# Exploring a minibinder for 2-iminobutanoate/2-iminopropanoate deaminase

The target is 2-iminobutanoate/2-iminopropanoate deaminase from Acidobacteriota.

Target sequence: MNLMKSARTKQSLVLAALITLSASATAFAQNKVIGFTKGTPLSEGYIAGNTLYIAGHIGTDAQGKVIGIDITQQTTNAIVAVKKVIEDAGFQDADIVSVTIYVTDLNDVPAMNAVYKKLIPDPKPARATVQVAGLIGGAKIEISAIAVKH

Starting binder sequence: SVEELKALFKAFKALYKQYIPLVYEYNDLQDELKNNKKNSDKDRKEIKKEIAEVKAEINAVFAPMVVLLPAMQEVRKFIYATGGKEDPDDDD

Co-folded model of the target and the binder:
Amino acid sequence: MNLMKSARTKQSLVLAALITLSASATAFAQNKVIGFTKGTPLSEGYIAGNTLYIAGHIGTDAQGKVIGIDITQQTTNAIVAVKKVIEDAGFQDADIVSVTIYVTDLNDVPAMNAVYKKLIPDPKPARATVQVAGLIGGAKIEISAIAVKH
Amino acid sequence: SVEELKALFKAFKALYKQYIPLVYEYNDLQDELKNNKKNSDKDRKEIKKEIAEVKAEINAVFAPMVVLLPAMQEVRKFIYATGGKEDPDDDD
């Protein structure tokens, strides 16, 4: 009798604590969109909880034209675009945990890596690098990423 | 400091404003080279010379832009660590 009562009381306190924590997390875990314009097919970034999902970025100007005359410049411009989403979302570059790199020519990877090593902070995030048949605007590189607030 | 970040960002924006028109000029010259079906060898050679000159100007502007990026990143880290999000004026 007393043991069953004690177990129910402890279970009720744990459930109340979990509900309180869940409500607090829900209040702070509202999704937030970065850089969405009605009528476009994507957001530049999407916050879900403590995680920021960053769209694939090619280095473009304000008119959406690819900029950069070689892989070095296009990699730089793509990373700058990714970093702008991170900044607008209130994240830091050190929060990057996963990166996917799409190139049209794997021979460009050494030059791309030289830029990437300078601009992406240590410890380096997990990464995939793949060759694709083509990228929008004739770009040489596209970069997407995931950041998690620490 | 916020003042350091603003100064670095202003320098970057000035370089970026030079960079963009040069890249457009480079791309236009490349398109001209590709689309000039009636080219003399002399005309192609002159276009290639102009491309080389614009490329040198692009690289001269791009090199200091690359130097500024890590410095701006380090200043941003200090601001974030000391009190929260700092968002410099950025119209790019």

All structures and outcomes here are computed predictions, not laboratory measurements.

## Design 1: Phe9→Lys

Adding Phe9→Lys to the binder is predicted to make binding far tighter. Phe9, in the first helix, has no steady contact with the target, whereas lysine forms a salt bridge with target Glu87. That charge pairing probably drives the gain, though packing around target Ile67 and Ile69 also rearranges. This design becomes the running best.

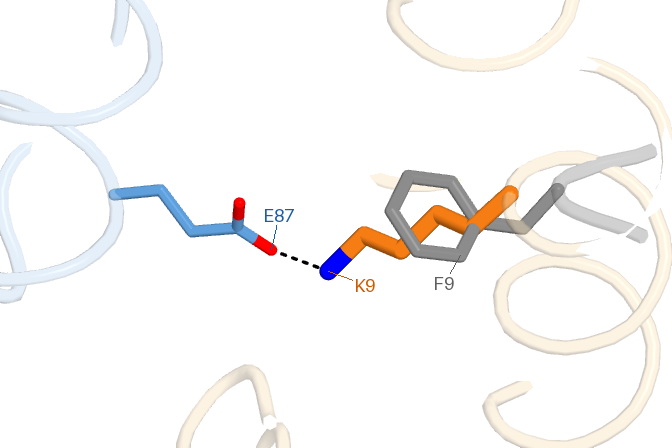
Phe9→Lys near target Glu87, with the old side chain in gray, the new one in orange and the target residue in blue. In every panel, a dashed line is a polar contact in that particular model; only those that persist from model to model count as bonds in the text.

## Design 2: Tyr80→Arg

If Tyr80→Arg is made, the binder is expected to bind worse. Either residue at this second-helix position rests against target Gln92, but in the variant, binder Arg76 stops packing against target Glu87. A flat ring may support this patch better than a flexible, charged chain. Tyr80 stays.

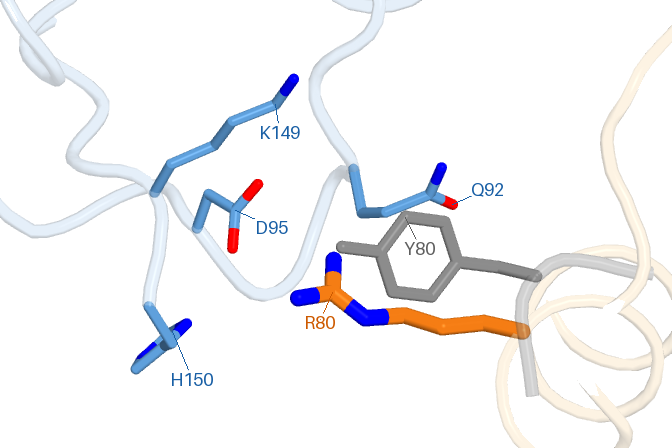
Tyr80→Arg with target Gln92, Asp95, Lys149 and His150.

## Design 3: Lys9→Tyr

The Lys9→Tyr variant probably binds worse, according to the prediction. Tyrosine still reaches target Glu87, but offers a hydrogen bond in place of the salt bridge. Since lysine beats both aromatic residues, positive charge seems to be what counts here, and Lys9 is kept.

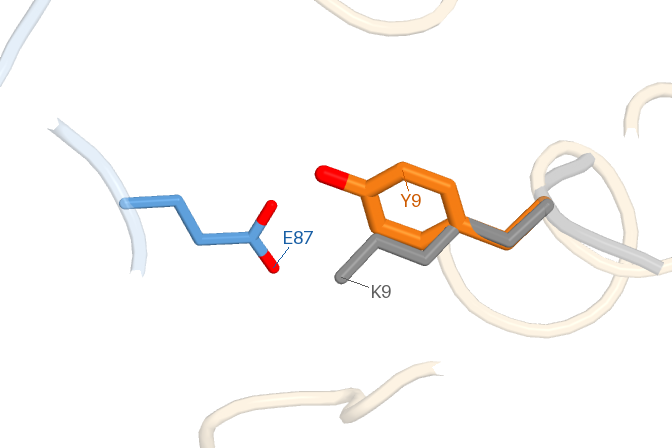
Lys9→Tyr beside target Glu87.

## Design 4: Tyr19→Leu and Pro64→Arg

Together, Tyr19→Leu and Pro64→Arg are expected to weaken binding greatly. In the first helix, Tyr19 lies against target Ile67 and Gln73 and hydrogen-bonds to target Gln73 and Asn77. Pro64, in the second, makes no lasting contact. Leucine's side chain cannot supply those hydrogen bonds, a plausible cause, but the variant cannot be placed reliably on the target and neither replacement is tested alone. Both are dropped.

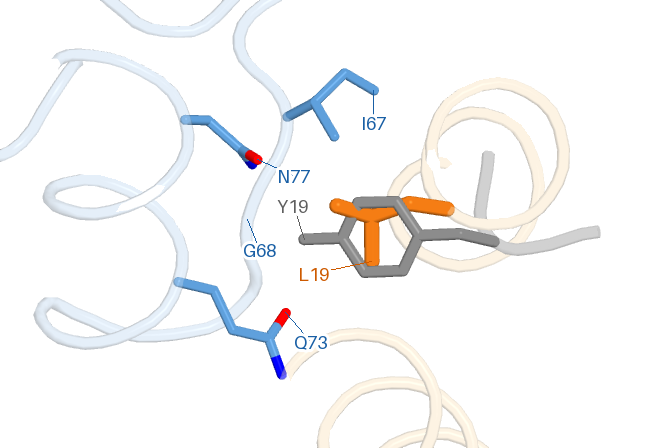
Tyr19→Leu, laid onto the earlier design's pose, with target Ile67, Gly68, Gln73 and Asn77.

## Design 5: Phe62→Thr and Arg76→Tyr

Compared with the running best, Phe62→Thr with Arg76→Tyr produces far looser predicted binding. Both sit in the second helix, where Phe62 covers target Gln73 and Thr76, and Arg76 forms a salt bridge with target Glu87. The variant's binding position is uncertain, so the cost could lie in threonine's smaller surface, the missing charge or both. Neither is kept.

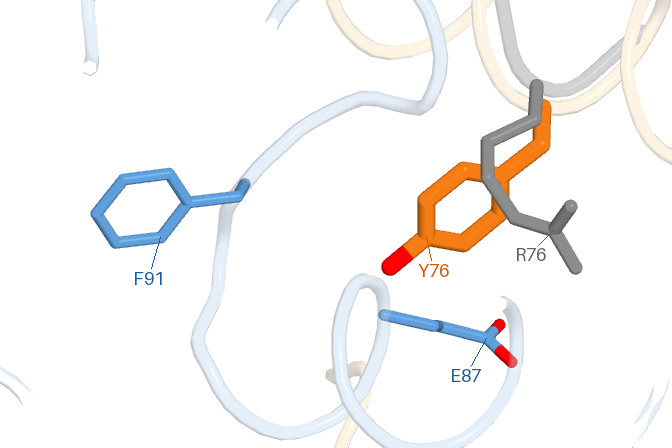
Arg76→Tyr, overlaid on the earlier design's pose, with target Glu87 and Phe91.

## Design 6: Ile58→Gly

The binder bearing Ile58→Gly falls far short of the running best in the prediction. Ile58, in the second helix, presses against target Ile69, and glycine loses that contact. Binder Tyr19, Val23 and Tyr24 also lose packing against target Ile67 or Ile69. Removing the side chain probably loosens this hydrophobic cluster, and glycine may destabilize the helix too. The replacement is discarded.

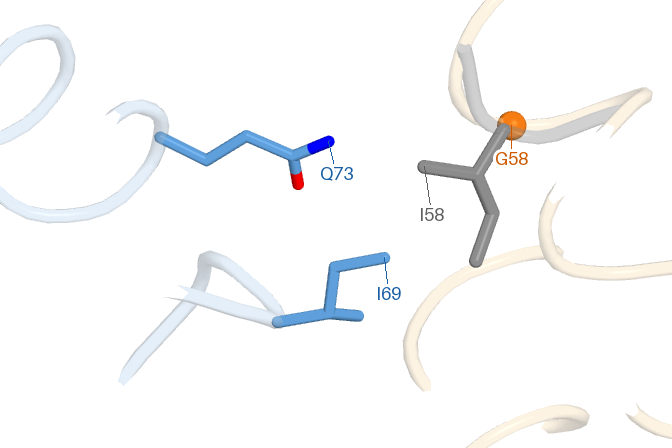
Ile58→Gly with target Ile69 and Gln73.

## Design 7: Pro70→Leu

Adding Pro70→Leu should make binding tighter, by the computed comparison. Pro70, in the second helix, touches target Leu119, while leucine meets target Lys118. Binder Gln73 gains a hydrogen bond to that lysine's backbone, although binder Leu69 and Arg76 give up some packing. Proline disrupts helices, so leucine may let this stretch settle more favorably. This design becomes the running best, carrying Lys9 and Leu70.

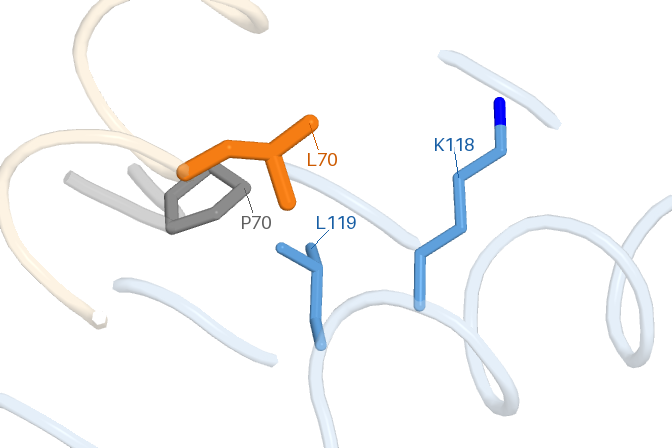
Pro70→Leu with target Lys118 and Leu119.

## Design 8: Asp92→Tyr

If Asp92→Tyr is made, the binder is predicted to bind about equally well. Asp92 ends the binder's tail and leans on target Lys84, whereas tyrosine only grazes target Glu87. Neither contact appears to matter much, and the running best stands.

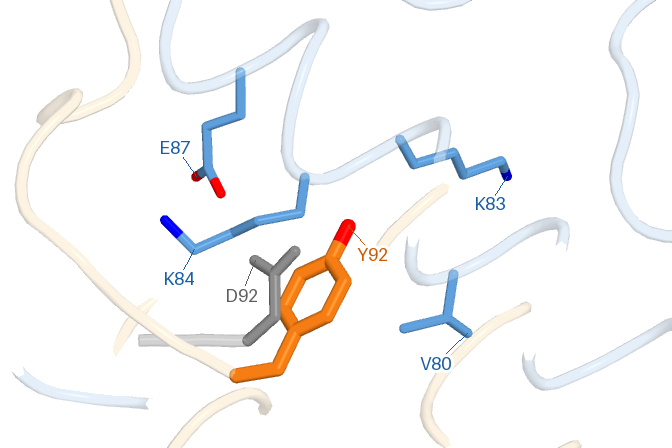
Asp92→Tyr, with the old binder laid onto the new pose, near target Val80, Lys83, Lys84 and Glu87.

## Design 9: Ile20→Glu and Asp92→Gly

The variant with Ile20→Glu and Asp92→Gly probably binds about equally, as modelled. In the first helix, position 20 trades packing against target Ile67 for a negative charge near target Asp61, itself negative. Gly92 loses the contact with target Lys84. These changes look unfavorable, so the contacts do not explain the tie. Neither replacement is carried forward.

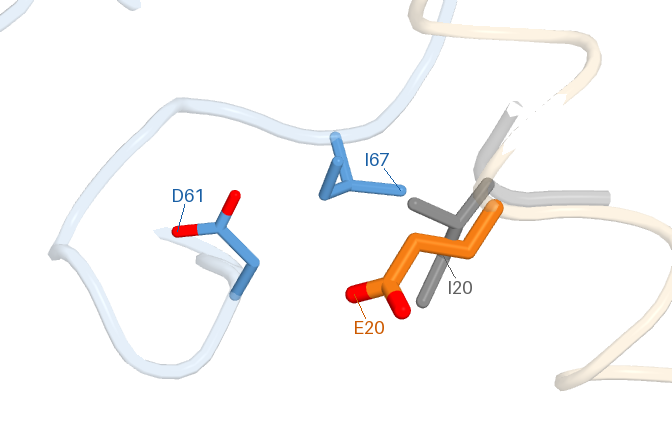
Ile20→Glu with target Asp61 and Ile67.

## Design 10: Leu69→Val

Leu69→Val is expected to leave binding about as it is. Valine keeps this second-helix position against target Val80 and also touches target Lys83. Binder Gln73 loses its hydrogen bond to the target backbone, but binder Leu70 reaches target Leu119, and binder Arg76 gains packing against target Glu87 and a salt bridge with target Asp93. The changes may cancel out. Leu69 remains.

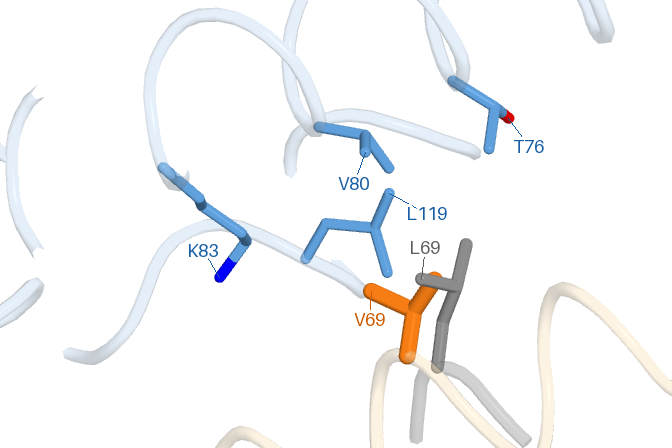
Leu69→Val with target Thr76, Val80, Lys83 and Leu119.

## Design 11: Asn59→His and Asp92→Tyr

Against the running best, Asn59→His with Asp92→Tyr produces far looser computed binding. Asn59, in the second helix, hydrogen-bonds to target Gln73, and the variant finds no dependable placement. Because Asp92→Tyr alone changes little, Asn59→His is the likely cause, perhaps because the bulkier ring cannot reproduce that bond's geometry. Both are set aside.

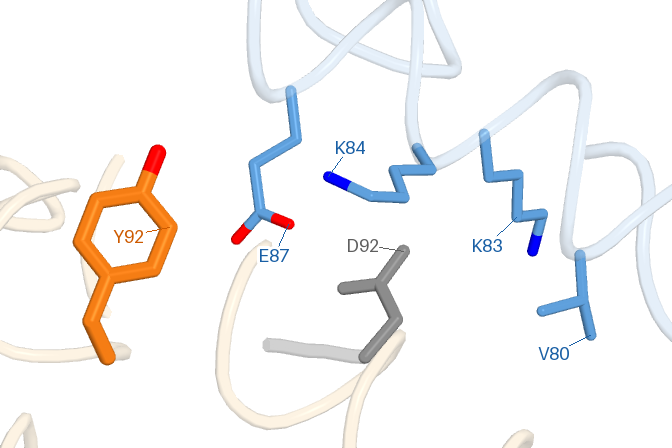
Asp92→Tyr, laid onto the earlier design's pose, with target Val80, Lys83, Lys84 and Glu87.

## Design 12: Asp92→Asn

The binder bearing Asp92→Asn is predicted to perform like the running best. Asparagine removes the side chain's charge and no longer rests on target Lys84, again suggesting that the tail's tip contributes little. Asp92 stays.

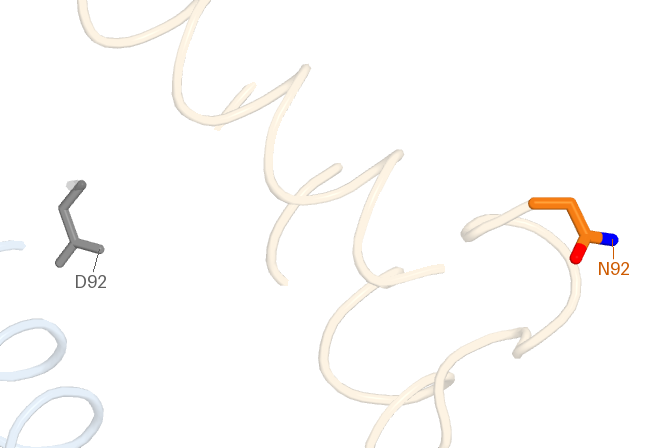
Asp92→Asn, with the old binder laid onto the new pose and no target residue close enough to draw.

## Design 13: Tyr24→Arg and Phe62→Ile

Adding Tyr24→Arg and Phe62→Ile is expected to make binding weaker. Tyr24, in the first helix, hydrogen-bonds to target Asp61 and lies against target Lys65 and Ile67, while arginine only brushes target Asp61 and Gln63. Ile62 likewise skims the surface that Phe62 covers.

The binder shifts, bringing its Phe12 and Tyr16 onto the target, but Lys9 loses its salt bridge and Tyr19 its hold on target Gln73. The replaced rings may help set the binder's position, though their effects cannot be separated. Both rings are retained.

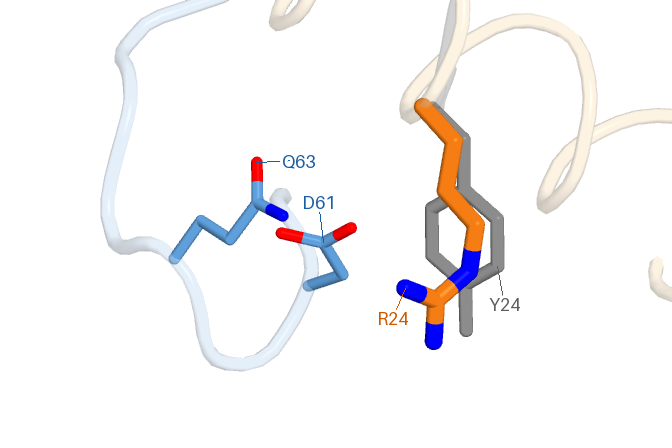
Tyr24→Arg, with the old binder laid onto the new pose, near target Asp61 and Gln63.

## Design 14: Phe12→Tyr and Ile58→Val

If Phe12→Tyr and Ile58→Val are made, the binder is predicted to bind better. Phe12, in the first helix, has no consistent contact, while tyrosine lightly touches target Asn77 and Val80. Val58, unlike glycine, preserves packing against target Ile69. These small differences do not clearly explain the gain, and neither replacement can take sole credit. Both join the running best.

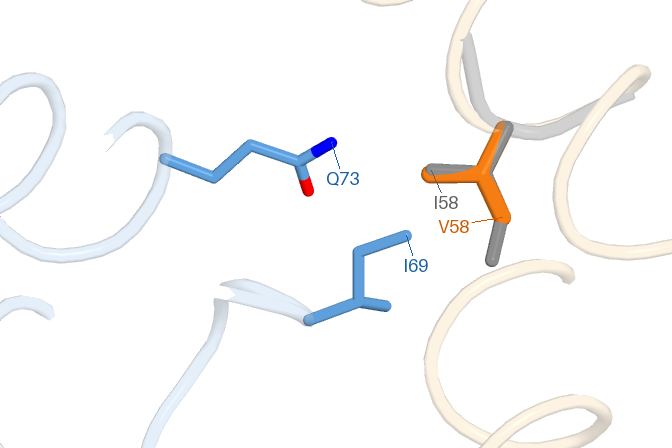
Ile58→Val with target Ile69 and Gln73.

## Design 15: Leu69→Met and Asp89→Glu

The variant with Leu69→Met and Asp89→Glu probably binds worse, as computed. Methionine keeps the contact with target Val80 and extends to target Thr76 and Leu119, but binder Gln73 loses its bond to the backbone of target Lys118. In the tail, Glu89 gives up Asp89's salt bridge with target Lys84. That loss may matter, though neither replacement is isolated. The running best is unchanged.

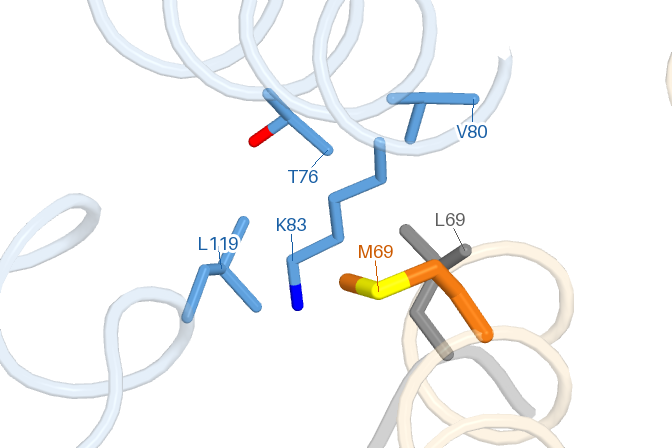
Leu69→Met with target Thr76, Val80, Lys83 and Leu119.

## What this target wants from a binder

Design 14 is the overall best, with far better predicted binding than the start. It carries Phe9→Lys, Phe12→Tyr, Ile58→Val and Pro70→Leu.

Final binder sequence: SVEELKALKKAYKALYKQYIPLVYEYNDLQDELKNNKKNSDKDRKEIKKEIAEVKAEVNAVFAPMVVLLLAMQEVRKFIYATGGKEDPDDDD

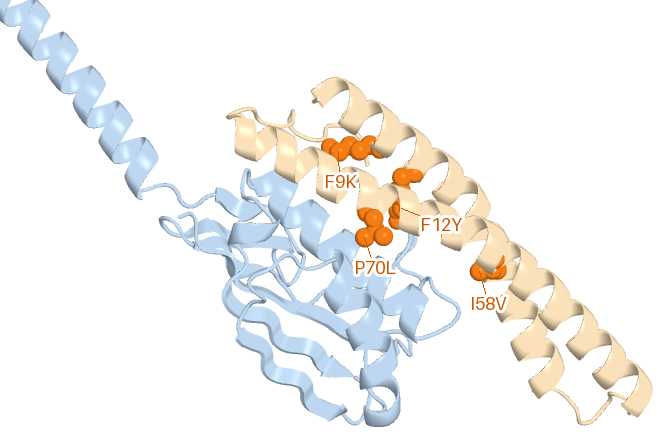
The final complex, with the target in pale blue, the binder in pale orange and side chains that differ from the start as orange spheres.

The predictions favor hydrophobic cover for target Ile67 and Ile69, supplied by binder Tyr19, Val23, Tyr24, Tyr26 and a branched side chain at position 58. Alongside it, they favor hydrogen bonds from binder Tyr19 and Asn59 to target Gln73, from Tyr19 to target Asn77, and from Tyr24 to target Asp61. Rings at binder positions 62 and 80 suit the surfaces around target Thr76 and Gln92, respectively.

They also favor positive charges at binder positions 9 and 76, facing target Glu87. Leucine or valine at position 69 suits target Val80, and leucine is preferred to proline at 70. Binder Gln73 adds hydrogen bonds to target Lys83 and the Lys118 backbone, while binder Asp89 pairs with target Lys84. The binder's last residue appears tolerant of change.

The predictions argue against glycine at binder position 58, an aromatic residue at 9, arginine at 80 and probably histidine at 59. Less directly, the paired replacements caution against giving up the rings at 19, 24 and 62 or the salt bridges at 76 and 89.